Substitutions in a minibinder against a phage Cro/CI transcriptional regulator

The target is a phage Cro/CI transcriptional regulator from Bacilli, possibly a single domain of it.

Target sequence: MFDVSDIVAWFLIDNKAHRRTDNFVEPLTQMKLHKLLYYAQGVSLAAFDEPLFNNEILAWKHGPVVREIYDKYRGQTELNEEISEQTKEKCELVCQNEQACAVLEAVTQVYGNMSAWDLREQTHQEDPWKESYVVNGSEVIPQDLIADYFKREILVG

Starting binder: RSAYAAFSSNASREEKRDRLLRIVETAGRKYVERFGPDGADRPRAERERREMVERARARVLANFER

All structures and binding outcomes here are computer predictions, not measurements.

What do Lys16Arg, Ile23Leu and Phe35Glu do to the starting binder?

Prediction: Binding is greatly reduced, and the variant cannot be placed reliably. All three lie in helix 2. Originally Lys16 hydrogen-bonds to the target's Gln99, Ile23 nestles among its Val43, Ala46, Ala47, Ile154 and Leu155, and Phe35 touches its Met114, Asp118 and Glu121. Glutamate could be repelled by those acids, and leucine may fit the nonpolar patch poorly. The start remains the running best.

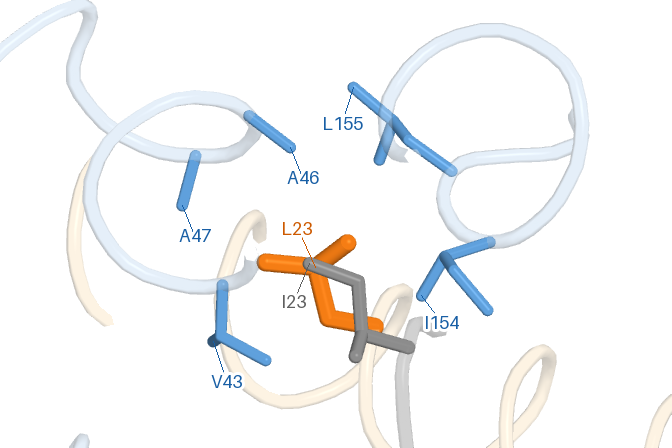
Ile23Leu beside target Val43, Ala46, Ala47, Ile154 and Leu155, with the old side chain gray, the new one orange and the target's residues blue. Dashes in these pictures mark polar contacts in a single prediction; the description keeps to bonds found in a majority of the models.

How does the starting binder respond to Leu20Ala and Ala56Asp?

Prediction: Affinity falls sharply, with no dependable model of the complex. Leu20 in helix 2 had covered the target's Ala47, Ala102 and Ala106, where alanine would probably leave a gap. Aspartate also puts a charge where Ala56 of helix 3 met the target's Gln109. Neither is kept.

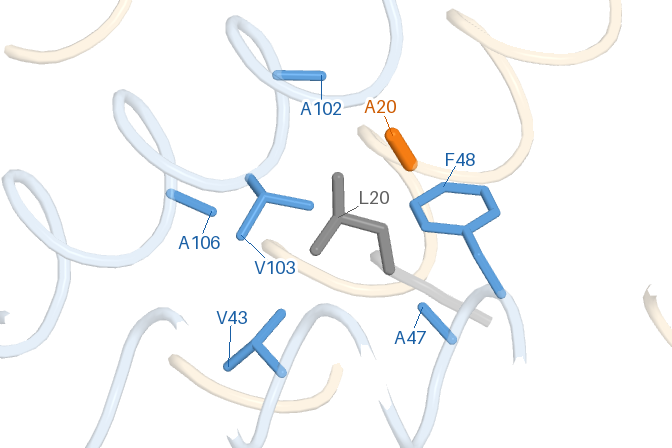
Leu20Ala near target Ala47, Ala102 and Ala106.

What follows from Ala27Ile with Arg49Lys?

Prediction: Binding is improved, and this becomes the running best. In helix 2, Ala27 reached only the target's Tyr111, while isoleucine also meets its Val110 and Ile154. Binder position 49, in helix 3, makes no lasting contact either way. Better nonpolar filling at 27 is thus the likelier cause, despite a lost salt bridge from binder Arg19 to target Asp49.

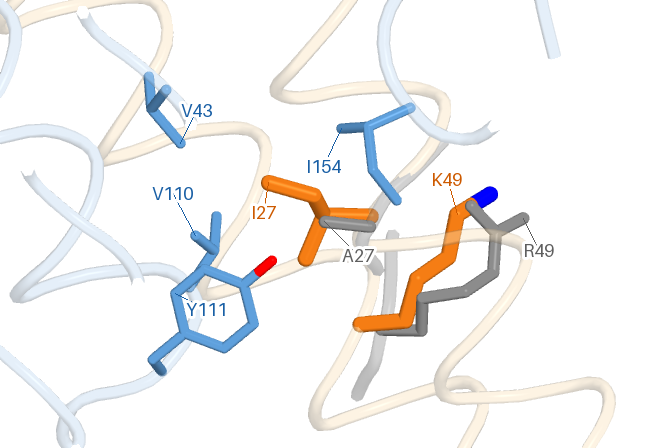
Ala27Ile and Arg49Lys, with target Val110, Tyr111 and Ile154.

How do Ala6Glu, Arg59Leu and Asn63Glu affect the running best?

Prediction: Affinity rises, and all three carry forward. Position 6 in helix 1 stays off the interface. In helix 3, Leu59 trades a salt bridge to the target's Glu105 for packing against Glu105 and Gln109. Glu63 still touches the target's Cys101 and Ala102, but replaces a hydrogen bond to Glu105 with a nearby like charge. New packing, including binder Leu20 against target Val103, may compensate, though the contacts do not clearly explain the gain.

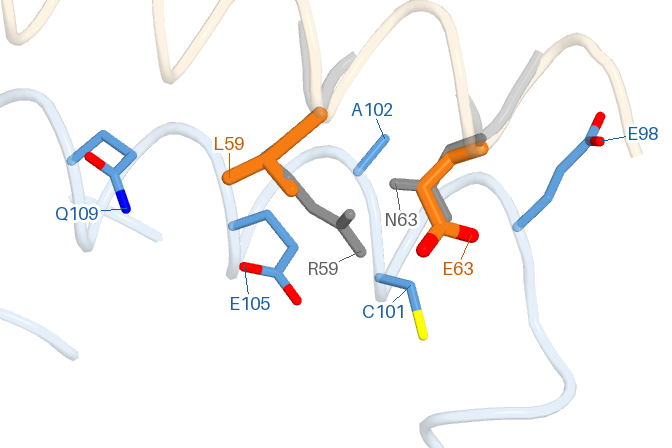
Asn63Glu and Arg59Leu near target Cys101, Ala102, Glu105 and Gln109.

What happens with Thr26Asn and Glu63Tyr?

Prediction: The pair is expected to boost binding and gives the new running best. Thr26 in helix 2 hydrogen-bonded to the target's backbone at Ile154; asparagine bonds there and at Leu155. Tyr63 removes the like charge and spreads across the target's Glu98, Cys101, Ala102 and Glu105. Binder Arg22 also regains backbone bonds to target Leu155 and Val156. Either substitution could be responsible.

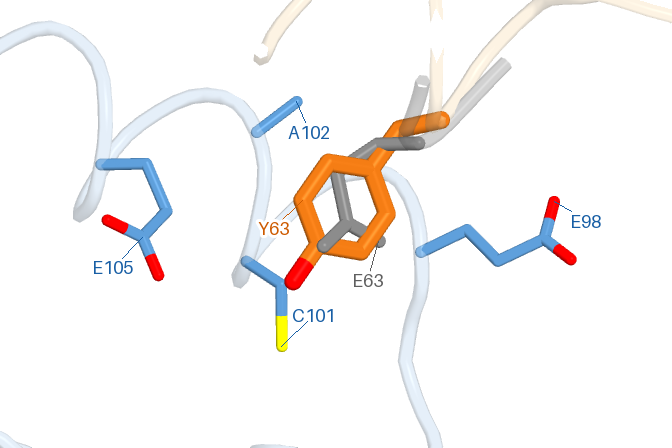
Glu63Tyr beside target Glu98, Cys101, Ala102 and Glu105.

What is the effect of Tyr31Arg and Leu59Phe?

Prediction: There is a large loss, so the running best stands. Tyr31 in helix 2 rested against the target's Met114, whereas arginine hydrogen-bonds to its Asn113, and binder Arg34 loses its grip on target Asp118. Phe59 keeps leucine's partners, which suggests that the trouble lies around position 31.

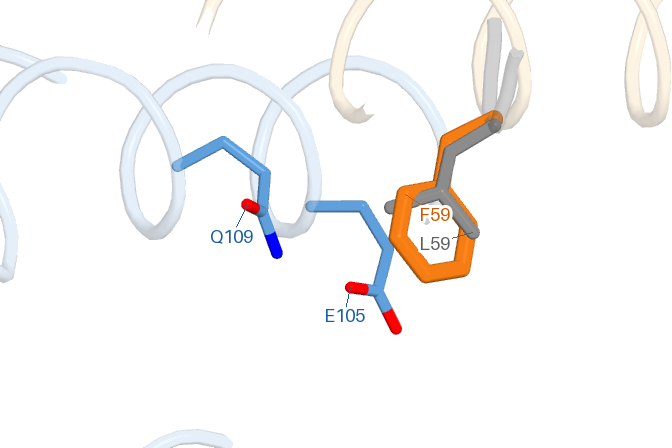
Leu59Phe beside target Glu105 and Gln109.

How does a variant with Arg13Lys, Val24Ala and Arg34Phe fare?

Prediction: Affinity drops steeply, and the variant is set aside. Along helix 2, Lys13 lacks arginine's salt bridge to the target's Glu98, and position 24 goes on merely grazing the target. Phe34 touches the target's Glu121 and Gln122 but cannot reproduce the salt bridge to Asp118 or the hydrogen bond to Gln122. The missing charge pairs probably matter most.

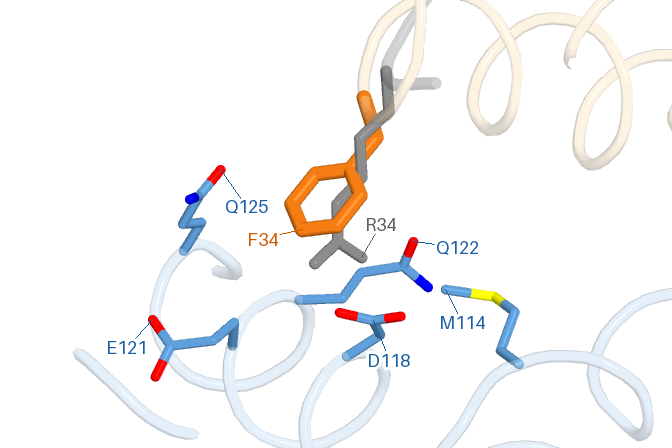
Arg34Phe near target Asp118, Glu121 and Gln122.

What comes of Ser9Gly, Arg22Gln and Ala56Val?

Prediction: Binding is much reduced, and none is retained. Glycine gives up the contact between the binder's loop and target Glu50. Gln22 in helix 2 still touches the target's Leu155 but loses arginine's backbone bonds to Leu155 and Val156, perhaps for lack of reach. Val56 adds contact with target Ala106, apparently too little to compensate.

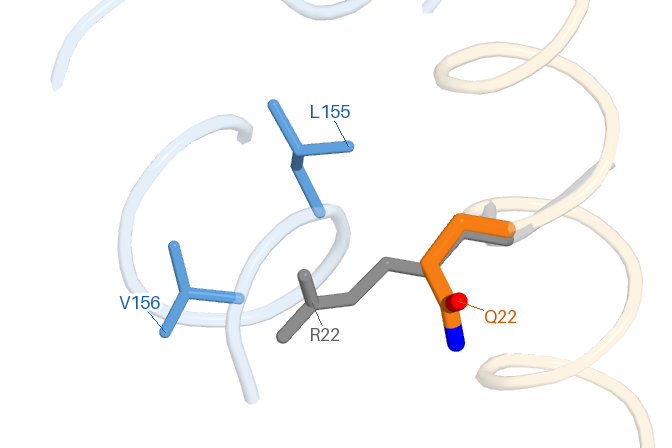
Arg22Gln beside target Leu155 and Val156.

Where do Ser9Asn, Arg19Tyr and Arg22His take binding?

Prediction: They diminish it greatly, leaving the running best as it is. Asn9 loses target Glu50. Tyr19 in helix 2 still lies against the target's Ala47 and Leu155, but without arginine's backbone bond to Ala47. His22 holds target Leu155 and releases Val156. Rings seem poor replacements for these long, flexible hydrogen-bond donors.

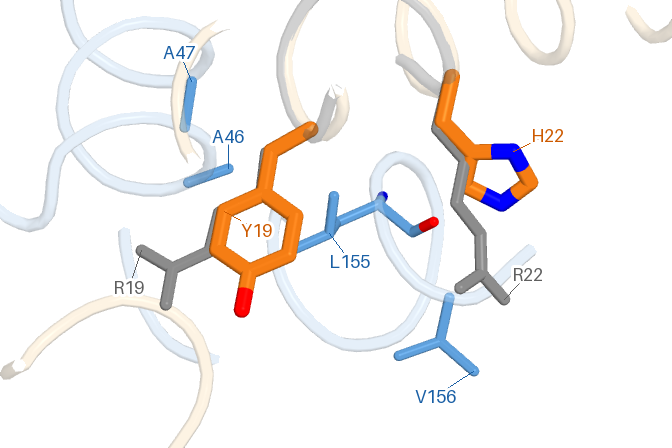
Arg22His and Arg19Tyr near target Ala47, Leu155 and Val156.

What results from Arg22Ser, Ile23Thr and Phe35Ile?

Prediction: The loss is large, no trustworthy arrangement emerges, and the variant is dropped. Serine is probably too short for Arg22's backbone bonds, threonine brings a hydroxyl to Ile23's nonpolar patch, and isoleucine offers less surface than Phe35 to the target's Met114. Their shares cannot be separated.

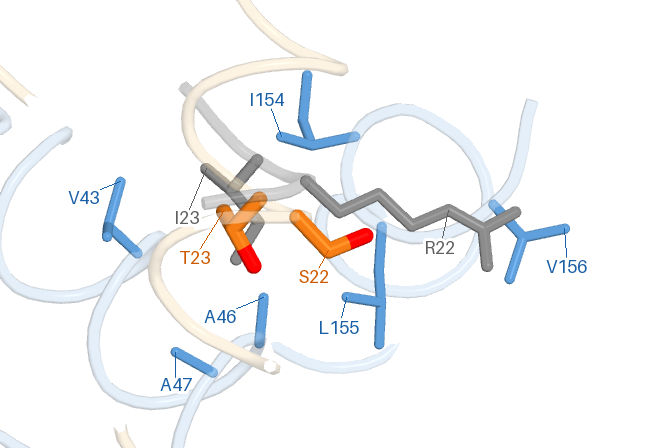
Ile23Thr and Arg22Ser near target Val43, Ala47, Ile154, Leu155 and Val156.

What about Val24Thr with Lys30Leu?

Prediction: Affinity falls a long way, and neither is adopted. In helix 2, Thr24 presses against the target's Ala106, which valine only brushed. Lys30 lay along the target's Ile154, while leucine scarcely reaches it or Glu153. A polar group on a nonpolar surface, or less positive charge near an acid, could be the cost.

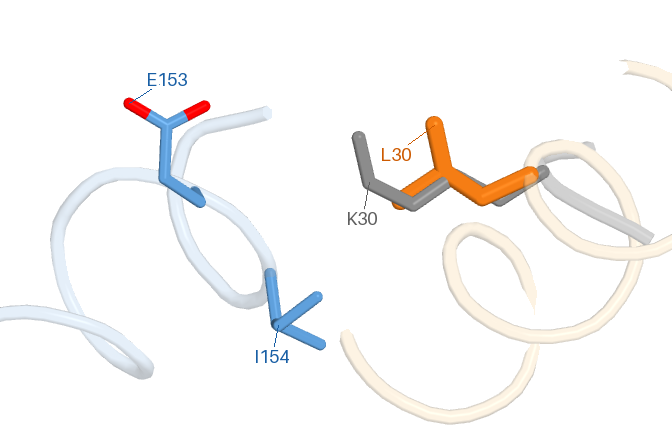
Lys30Leu near target Glu153 and Ile154.

How do Phe35Tyr, Ala56Leu and Leu59Glu change things?

Prediction: Binding is heavily reduced and its geometry uncertain, so the running best holds. Glu59 would face the target's acidic Glu105, Leu56 may crowd its Gln109, and Tyr35 adds a hydroxyl near its Met114 and Asp118. Any of these might contribute.

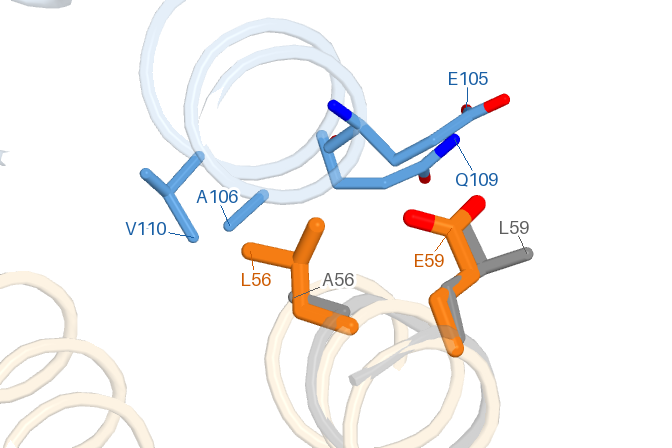
Ala56Leu and Leu59Glu laid onto the earlier design's pose, near target Glu105, Ala106 and Gln109.

What do Ile23Lys and Phe64Leu bring?

Prediction: They bring a large loss, without a credible docked structure, and are discarded. Lysine puts a charge where Ile23 met nonpolar side chains. Leucine removes the helix 3 ring that sat against the target's Phe48 and Ala102. Both plausibly weaken hydrophobic packing.

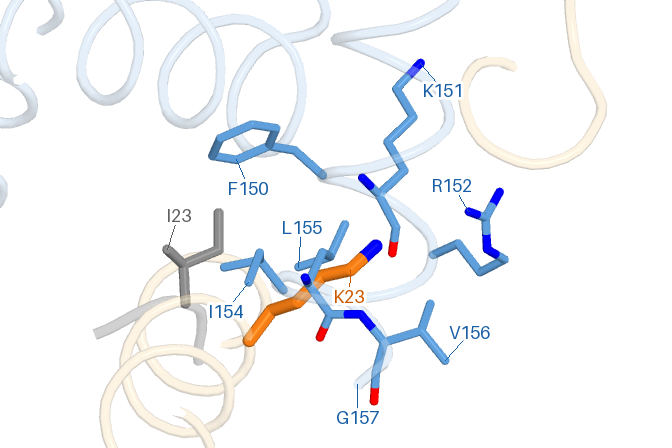
Ile23Lys laid onto the earlier design's pose, near target Ile154, Leu155 and Val156.

How does the running best respond to Phe7Tyr and Ile23Glu?

Prediction: Affinity plunges, the binder's placement is unresolved, and neither is kept. Phe7 in helix 1 had no stable target contact. Suspicion therefore falls on Glu23, since burying an acid among the target's Val43, Ala47 and Leu155 should be costly, although an effect of Tyr7 on folding remains possible.

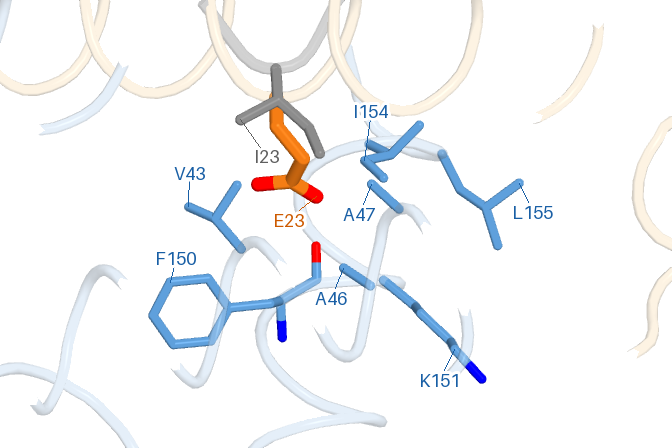
Ile23Glu near target Val43, Ala47, Ile154 and Leu155.

What is expected from Arg13Met, Leu20Phe and Met52Arg?

Prediction: Binding is far weaker, and the running best stays. Met13 forfeits the salt bridge to target Glu98. Phe20 reaches beyond leucine's partners to the target's Val43, Phe48 and Ala106. In helix 3, position 52 leaves target Val110 for backbone bonds to Thr108 and Gln109. The binder shifts, and its Lys16, Arg19 and Arg34 lose hydrogen bonds, so the added bulk may be prying it out of position.

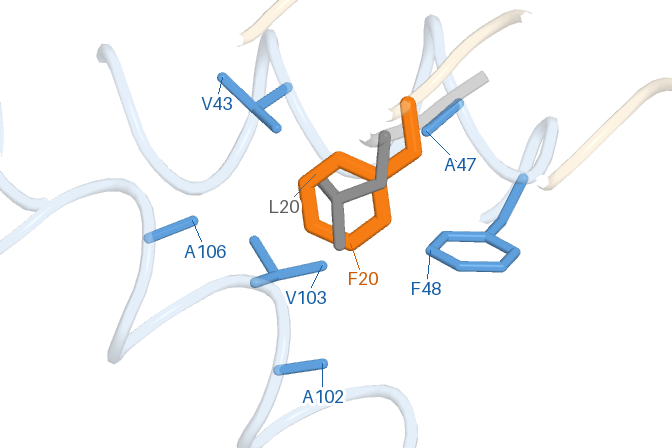
Leu20Phe among target Val43, Ala47, Phe48, Ala102, Val103 and Ala106.

How do Arg22Tyr and Phe35Lys fare together?

Prediction: Affinity declines greatly, and the pair is passed over. Tyr22 still touches the target's Leu155 and Val156, but its backbone bonding moves to Gly157. Lys35 finds no lasting partner where phenylalanine covered target Met114 and Asp118. Binder Asn26 and Arg34 also lose backbone bonds, suggesting that the loosening spreads to neighbors.

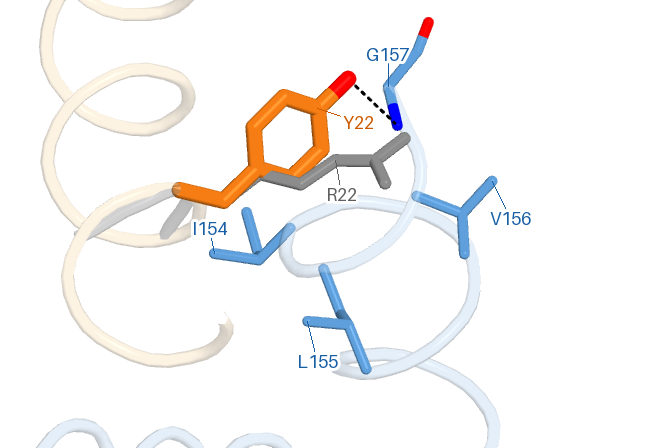
Arg22Tyr beside target Leu155, Val156 and Gly157.

What happens with Leu20Tyr and Ile27His?

Prediction: A large loss follows, with no well-defined complex, and neither carries forward. Tyrosine may be too bulky for Leu20's site by the target's Ala47, Ala102 and Val103. Histidine brings polarity where Ile27 met its Val110, Tyr111 and Ile154.

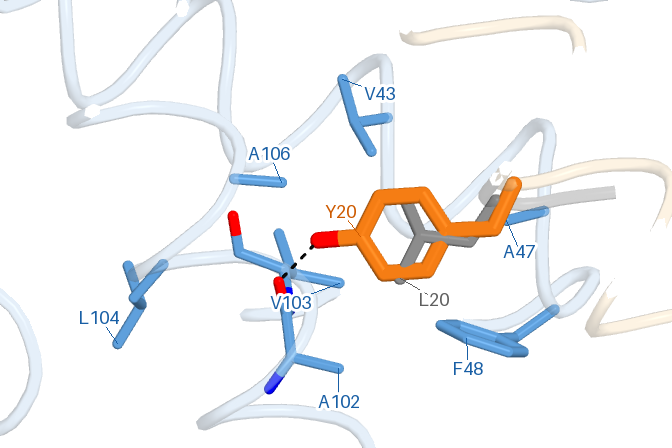
Leu20Tyr near target Ala47, Ala102 and Val103.

The overall best carries Ala6Glu, Thr26Asn, Ala27Ile, Arg49Lys, Arg59Leu and Asn63Tyr. Its interface is modelled with confidence, and its predicted binding is far better than the start's.

Final binder: RSAYAEFSSNASREEKRDRLLRIVENIGRKYVERFGPDGADRPRAEREKREMVERARALVLAYFER

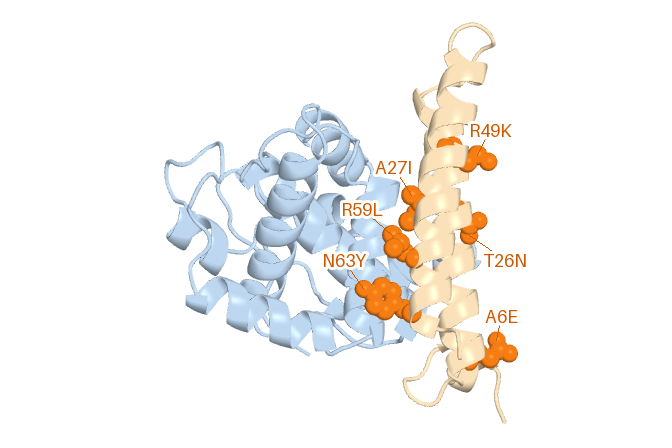
The final complex, with the target pale blue, the binder pale orange and side chains that differ from the start as orange spheres.

The predictions favor a nonpolar core on binder helix 2, with Leu20, Ile23 and Ile27 covering the target's Val43, Ala47, Ala102, Val110, Tyr111 and Ile154. Around it they favor hydrogen-bond donors, Arg19, Arg22 and Asn26, for the target's backbone at Ala47 and Ile154 to Val156. Binder Arg13 and Arg34 pair with target Glu98 and Asp118, Lys30 lies along target Ile154, and the rings of Tyr31 and Phe35 cover target Met114. On helix 3 they favor a small Ala56 and uncharged packing by Leu59, Tyr63 and Phe64 against the target's Phe48 and its helix from Glu98 to Gln109.

Because substitutions came in groups, individual preferences are inferred. The predictions argue against polar or charged residues in the core, even leucine at 23, shrinking or enlarging Leu20, replacing the interface arginines or Phe35, and placing acids opposite the target's Glu105 or Asp118.